# Fitting a minibinder to an Enterococcus phage head-tail adapter protein

How can a small protein grip a surface where proline and tyrosine rings lie among acidic side chains, amides and exposed backbone? Covering the rings is generally favorable, but polar groups stripped of water need new partners. This is the problem that a site on the phage head-tail adapter protein from Enterococcus poses for a 91-residue helical minibinder.

Target sequence: MNELTWDDEVTLLTDVYTEDKLGQPIKGTPKKEIVCCCKRPIGRSDHWAAGQNGIKLQQILIVHPYEYDGQATLIYEGEKLRVVDTYPINQEELELKCTQKIGDQNG

Starting binder sequence: SREEAERLVREMVEIMKGMSEEERERLRNHMFEVFRKYGISDNKIEFTAKNLMMVVDSDFSEEEKIDFILFFLLAKGLLELMSEAMELFLQ

Structure prediction before any mutation:
Amino acid sequence: MNELTWDDEVTLLTDVYTEDKLGQPIKGTPKKEIVCCCKRPIGRSDHWAAGQNGIKLQQILIVHPYEYDGQATLIYEGEKLRVVDTYPINQEELELKCTQKIGDQNG
Amino acid sequence: SREEAERLVREMVEIMKGMSEEERERLRNHMFEVFRKYGISDNKIEFTAKNLMMVVDSDFSEEEKIDFILFFLLAKGLLELMSEAMELFLQ
């Protein structure tokens, strides 16, 4: 693979919970963490594999694996996306396969 | 030390290579038990487990797997927690 330029950015969202006065968890403002990324085109095999599970990929992003903590949601170019799969390409490159966020219960 | 960390990771990789699906699920459960005590989020625990298994199952050379996992666990500050989870798994 040609050396990627790490000039692009993606915002990783981590849910943060606090407690109400009854000790029940309530969702606070998500923690945002901006990390470098690279955009990758979605190939025909990627669309095929995702389509087998009823998923339409919107974006493939490459991030550093050591900067990613399993966040299920991210913001890229103003769009909120859901990470449906990850793939470790090498020590420096982790592939995130992303679909448009449809709802919180898509488990 | 760095040498001790590499030795731990090398042992981890050897053990994980031989795991069945049932054993992998058991290790994942130990990871949740250990990591949660130290405030690690469920998403980070699940990603760590998935990423380690995928690297172990990959076509990387043995040394590449060790280097990847060592760097990954050290960068995340999870090496000691992962070692503890492995010890529980091996009981």
């Amino acid at each position: 693979m040609n050396e990627l330029t790490w000039d692009d950015e993606v915002t990783l969202l981590t849910d943060v919970y606090t407690e109400d006065k009854l000790g029940q968890p309530i969702k606070g403002t998500p923690k945002k963490e901006i990390v470098c990324c690279c955009k990758r085109p979605i190939g025909r095999s990627d669309h095929w594999a995702a389509g087998q599970n009823g998923i339409k990929l919107q974006q493939i992003l490459i991030v550093h694996p050591y900067e990613y903590d399993g966040q299920a949601t991210l913001i890229y170019e103003g769009e909120k996306l859901r990470v449906v799969d990850t793939y470790p390409i090498n020590q420096e490159e982790l592939e995130l396969k992303c679909t448009q966020k449809i709802g919180d219960q898509n488990g | 030390s760095r040498e001790e960390a590499e030795r731990l990771v090398r042992e981890m990789v050897e053990i994980m290579k031989g795991m069945s699906e049932e054993e992998r699920e058991r290790l994942r459960n130990h990871m949740f038990e250990v990591f949660r005590k130290y405030g690690i989020s469920d998403n980070k625990i699940e990603f760590t487990a998935k990423n380690l298994m995928m690297v172990v199952d990959s076509d990387f050379s043995e040394e590449e797997k060790i280097d990847f996992i060592l760097f990954f666990l050290l960068a995340k500050g999870l090496l000691e927690l992962m070692s503890e989870a492995m010890e529980l798994f091996l009981q």

Every structure, gain, loss and unchanged result here is computed rather than measured. Each design is compared with its parent, the best design up to that point.

## Helix 4 beside target Gln91 and Tyr66

Is binding to the target enhanced by Phe68Lys? No, it is predicted to diminish. On binder helix 4, Phe68 lies against target Pro88, Asn90 and Gln91, whereas lysine keeps only Gln91. The binder shifts, gaining hydrogen bonds through its Ser41 and Asn43 but losing some packing at Phe47 and Met54. The new bonds apparently cannot repay the lost packing.

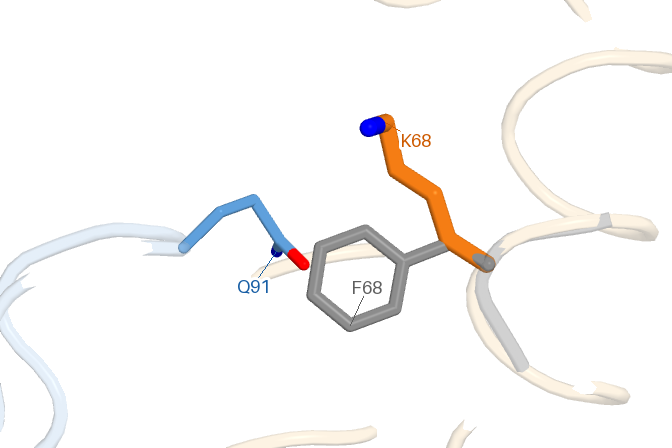
Phe68Lys beside target Gln91, with the parent laid onto the new pose, the old side chain gray, the new one orange and target residues blue. Each close-up shows one of several predicted models, with close polar atoms joined by dashes; the text goes by what most predictions agree on, which may be fewer bonds.

How does Ala75Lys alter the interaction? The modelled interaction is enhanced, and this design becomes the parent. Alanine on helix 4 only grazes target Tyr66, while lysine rests against it. The longer side chain probably helps by covering more of the ring.

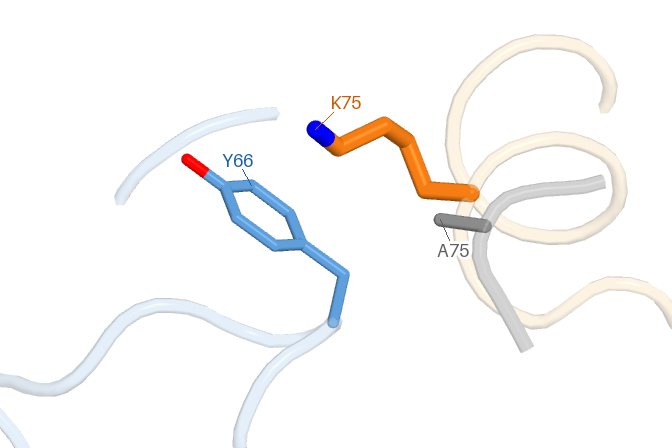
Ala75Lys beside target Tyr66.

## Around the target's Asp69 loop and Pro88

True or false: Asn43Tyr would boost the binder's affinity? False; predicted affinity falls sharply. Binder Asn43 touches target Gly70. Tyrosine also reaches Asp69 and Gln71 and hydrogen-bonds to Thr14, but the backbone hydrogen bond between binder Lys44 and target Asp69 disappears. The bulky ring may gain its contacts by prying the backbones apart.

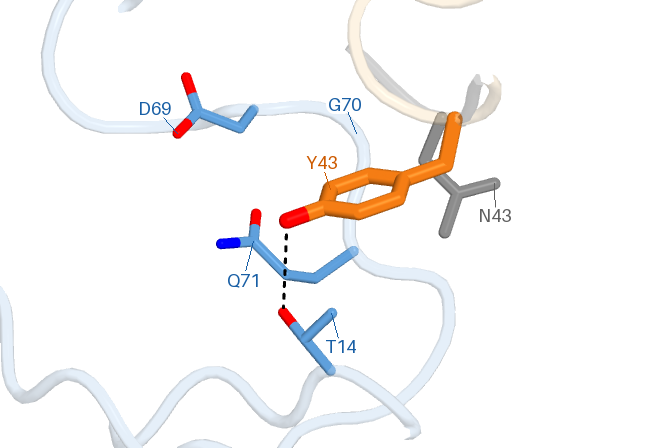
Asn43Tyr with target Thr14, Asp69, Gly70 and Gln71.

Suppose Val55Ala were introduced into the binder. What would happen to its binding? It is predicted to weaken greatly. Valine on helix 3 sits against Pro88 in a target strand, and alanine makes no lasting contact with the target. Trimming the side chain likely leaves part of this nonpolar patch uncovered.

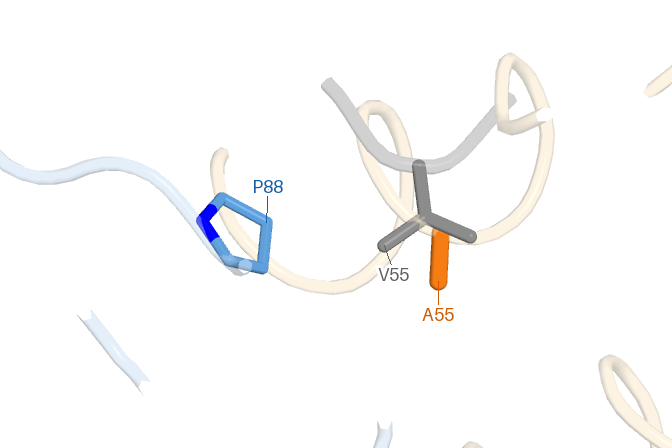
Val55Ala beside target Pro88.

Does Lys76Glu enhance binding? No, computed binding is diminished. Lys76 on helix 4 touches target Tyr66, hydrogen-bonds to the backbone of Tyr68 and forms a salt bridge with Asp69. Glutamate keeps only the Tyr66 contact and brings a negative charge close to Asp69, so repulsion plausibly replaces attraction.

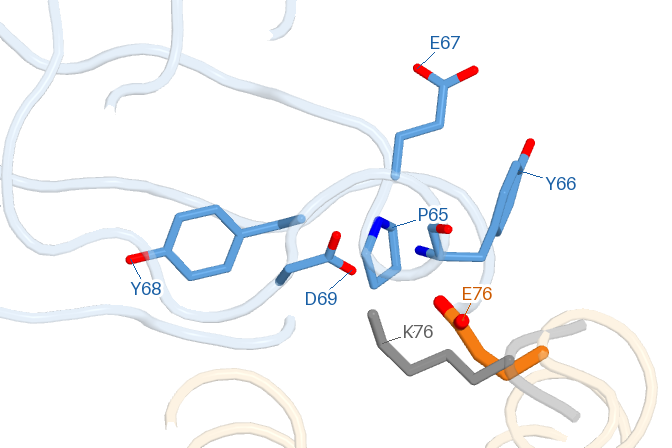
Lys76Glu with target Pro65 through Asp69.

What does Lys76Arg do to the interaction? The predicted interaction is greatly diminished. Arginine keeps lysine's contacts with target Tyr66, Tyr68 and Asp69, and adds a hydrogen bond to the Tyr66 backbone. These contacts do not explain why it fares even worse than glutamate, but positive charge alone is evidently not enough.

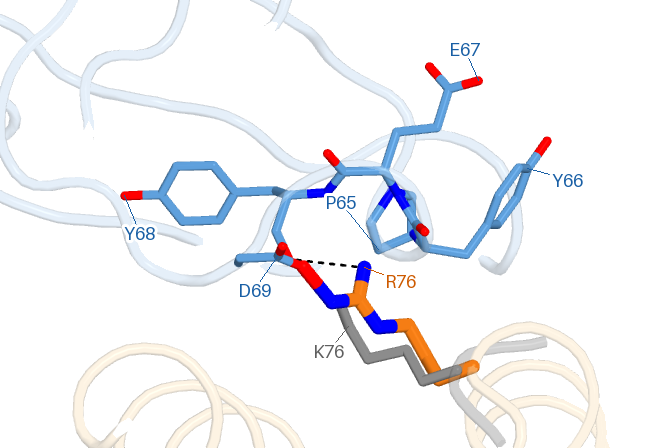
Lys76Arg with target Pro65 through Asp69.

Is it true that Phe47Met would raise affinity? No, expected affinity drops steeply. Phe47 on helix 3 nestles against target Tyr68, Asp69, Gly70 and Leu94. With methionine, the binder cannot be placed reliably, so its contacts are unknown. A flexible chain may be a poor substitute for a broad, rigid ring.

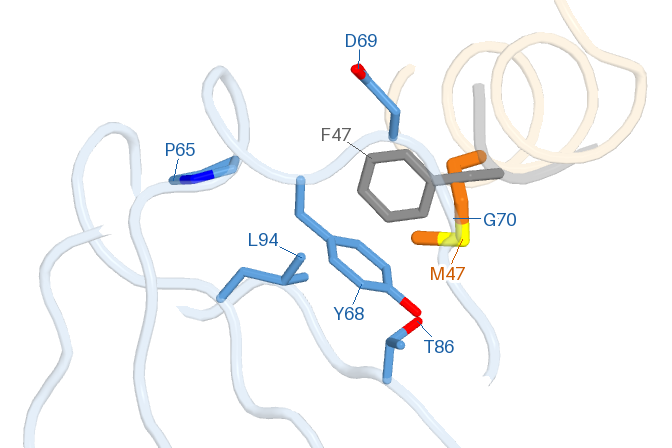
Phe47Met with target Pro65, Tyr68, Asp69, Gly70, Thr86 and Leu94.

What would happen to binding if the binder carried Val55Trp? It is predicted to weaken. Tryptophan meets target Pro88 as valine does, but binder Phe68 loses its own contact with that proline, and binder Asp67 loses a backbone hydrogen bond to target Gln91. The large ring seems to crowd its neighbors.

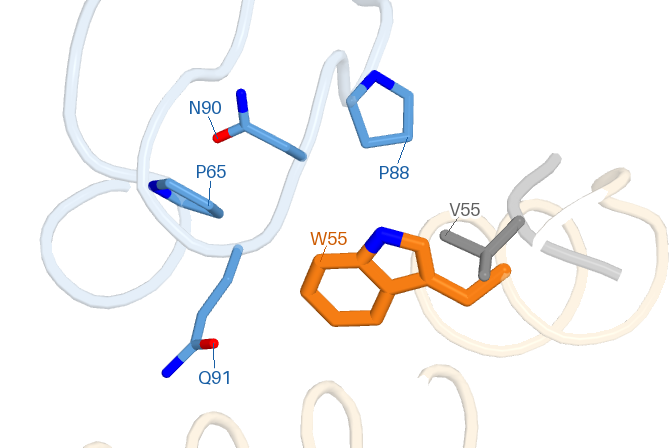
Val55Trp with target Pro65, Pro88, Asn90 and Gln91.

Is binding enhanced by Phe47Leu? No, modelled binding is much diminished. As with methionine, no trustworthy arrangement of the complex emerges. Hydrophobic character alone appears unable to replace the ring that spans the target's loop and Leu94.

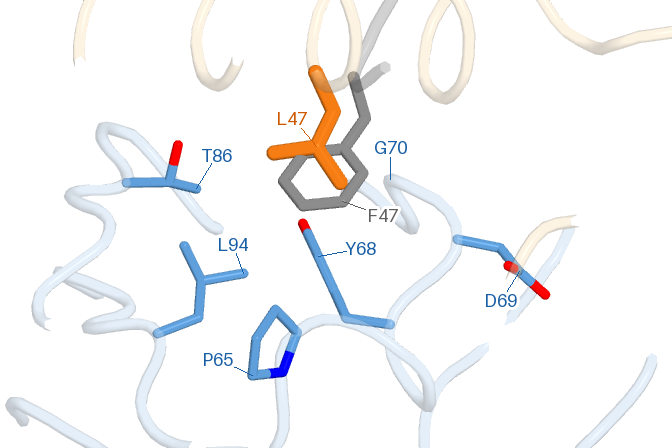
Phe47Leu with target Pro65, Tyr68, Asp69, Gly70, Thr86 and Leu94.

## The target's prolines and the binder's loop

How does Phe72Tyr change the interaction? The computed interaction is diminished. Phenylalanine on helix 4 lies against target Pro65, and tyrosine touches both Pro65 and Tyr66. The contacts offer no clear cause, though partly burying a hydroxyl without a partner could be costly.

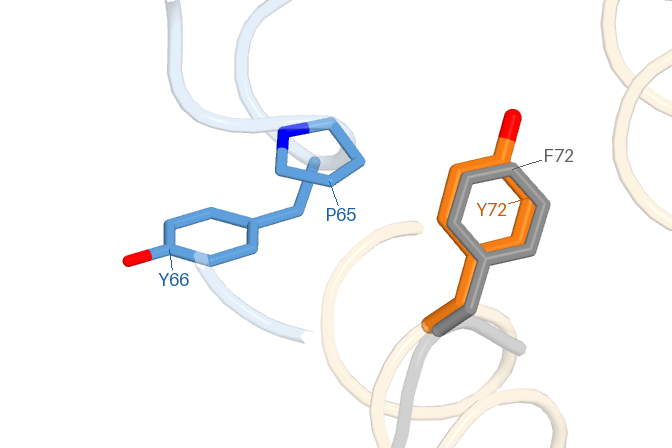
Phe72Tyr beside target Pro65 and Tyr66.

True or false: Val55Met would increase affinity? False; predicted affinity goes down. Methionine still touches target Pro88, so the loss is not a simple matter of contact. Together with alanine and tryptophan, it suggests that this space suits valine's compact, branched shape.

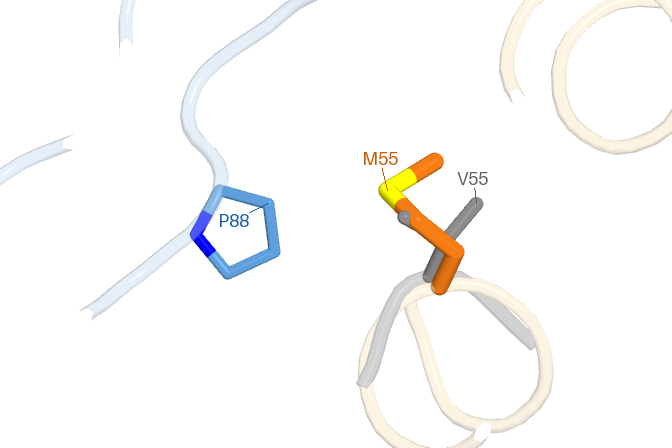
Val55Met beside target Pro88.

Suppose the binder carried Phe60Tyr. How would binding respond? Little change is predicted, and the parent keeps phenylalanine. In the parent, this loop residue only brushes target Pro88, Ile89 and Asn90. Tyrosine hydrogen-bonds to the backbone of Ile89 and Asn90, which may merely replace bonds that these groups made with water.

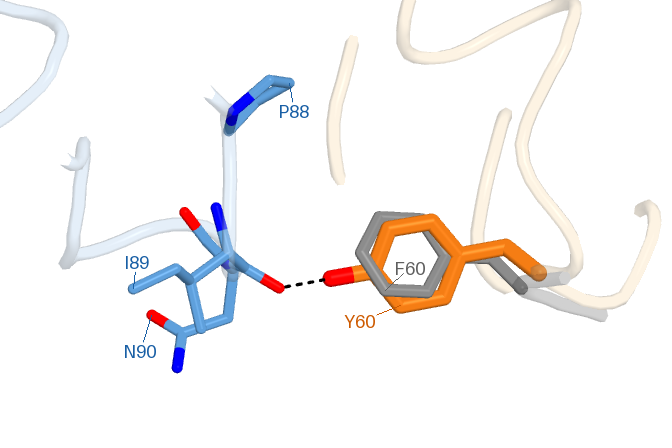
Phe60Tyr with target Pro88, Ile89 and Asn90.

## Helix 3 and the surrounding scaffold

Does Phe47Ile strengthen binding? No, it is expected to weaken. Isoleucine retains the contacts with target Tyr68, Asp69 and Gly70 but trades Leu94 for Thr86, to which binder Lys50 also gains a hydrogen bond. The loss is milder than with methionine or leucine, yet the aromatic ring still seems the better fit.

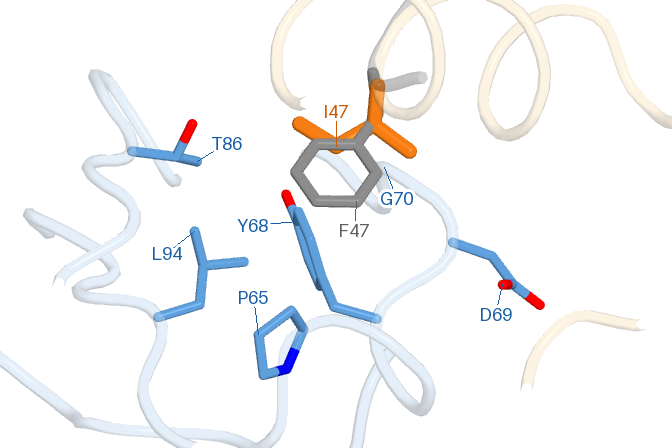
Phe47Ile with target Pro65, Tyr68, Asp69, Gly70, Thr86 and Leu94.

How does Lys44Ala affect the interaction? The predicted interaction is enhanced, and the mutation joins Ala75Lys in the parent. Both lysine and alanine at this helix 3 position touch target Asp69 and share a backbone-to-backbone hydrogen bond with it, so the contacts leave the gain unexplained. Alanine favors helices and may steady the backbone that makes this bond.

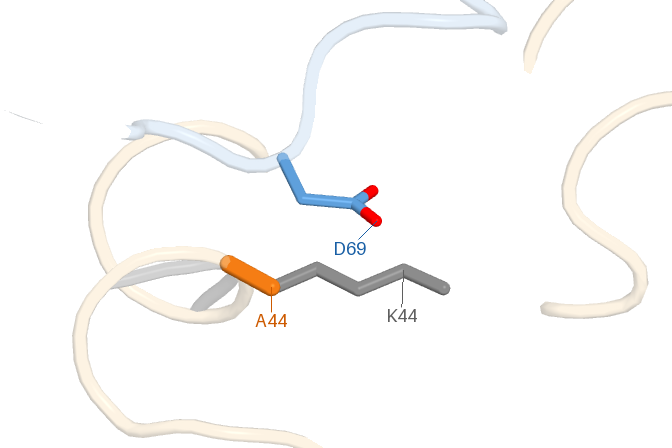
Lys44Ala beside target Asp69.

Is it true that Leu8Glu would boost affinity? No, computed affinity stays level, and the mutation is not kept. Neither leucine nor glutamate at this helix 1 position makes a persistent contact with the target, which probably explains why the new charge matters so little.

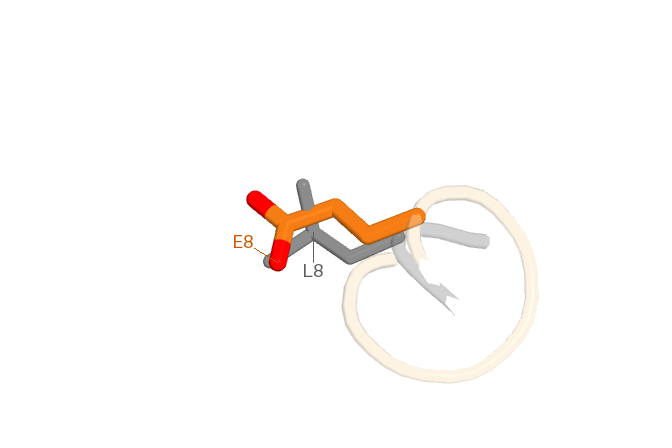
Leu8Glu, with no target residue near enough to be drawn.

What would become of binding with Phe60Glu? It is predicted to weaken severely. The parent's phenylalanine only skims target Pro88 and Ile89, yet with glutamate the binder's placement becomes uncertain. Since tyrosine is tolerated, the loop may need a ring for its own structure, or a charge may sit badly beside these nonpolar target residues.

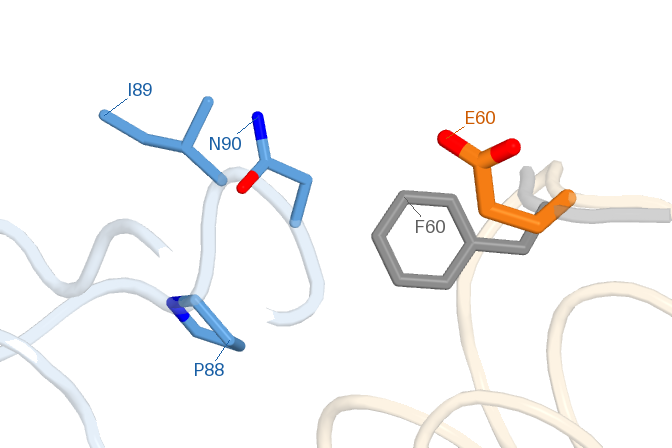
Phe60Glu laid onto the parent's pose, with target Pro88, Ile89 and Asn90.

Is binding to the target enhanced by Asn51Leu? Yes, modelled binding improves, and the mutation is carried forward. Asparagine on helix 3 scarcely reaches target Pro88 and Leu94, while leucine settles against Pro88. Replacing an amide with a similarly sized hydrocarbon probably extends the nonpolar cover that binder Met54, Val55 and Phe68 give this proline.

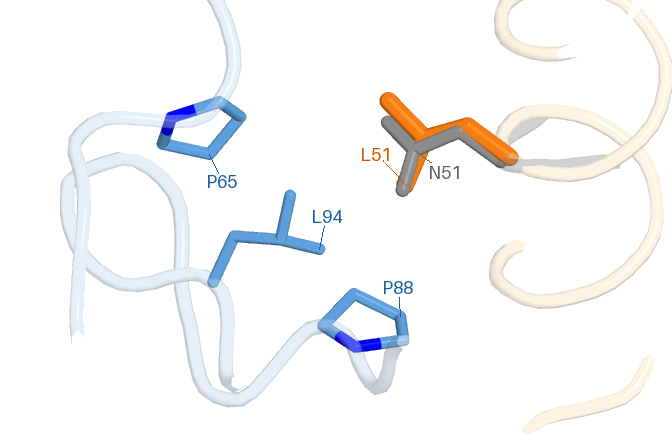
Asn51Leu with target Pro65, Pro88 and Leu94.

## The whole interface

Which design comes out best? The one carrying Lys44Ala+Asn51Leu+Ala75Lys, which is predicted to bind far better than the starting binder and has a confidently modelled interface.

Final binder sequence: SREEAERLVREMVEIMKGMSEEERERLRNHMFEVFRKYGISDNAIEFTAKLLMMVVDSDFSEEEKIDFILFFLLKKGLLELMSEAMELFLQ

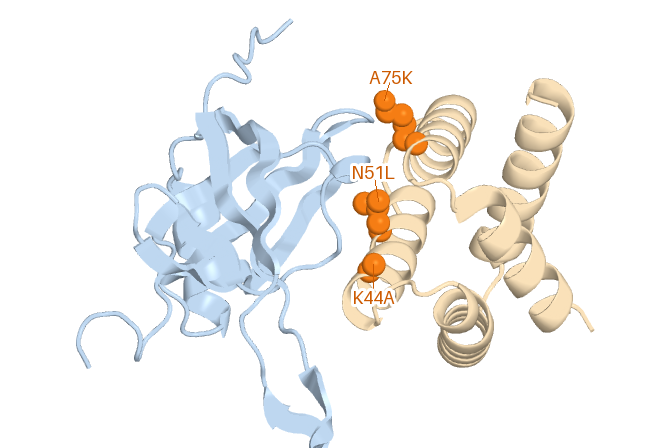
The final complex, with the target pale blue, the binder pale orange and the side chains of Lys44Ala+Asn51Leu+Ala75Lys as orange spheres.

What does this target want from a binder? Around target Pro88, the predictions favor a close-fitting nonpolar cluster of binder Leu51, Met54, Val55 and Phe68. Valine does better at position 55 than the smaller or larger residues tried, and nearby binder position 60 accepts phenylalanine or tyrosine.

At the target's Tyr68 to Gly70 loop, they favor the ring of binder Phe47, which also reaches target Leu94. Binder Ala44 supplies a backbone hydrogen bond to target Asp69, and Lys76 supplies a salt bridge to it. Target Pro65 and Tyr66 are covered by binder Phe72, with Phe71 and the long side chain of Lys75 also resting on the tyrosine.

The predictions argue against aliphatic replacements for binder Phe47, lysine at 68, glutamate at 60, tyrosine at 43 or 72, and either glutamate or arginine at 76. Added contacts do not reliably help, so the favored approach is to fill loosely covered nonpolar patches while preserving the existing packing and backbone hydrogen bonds.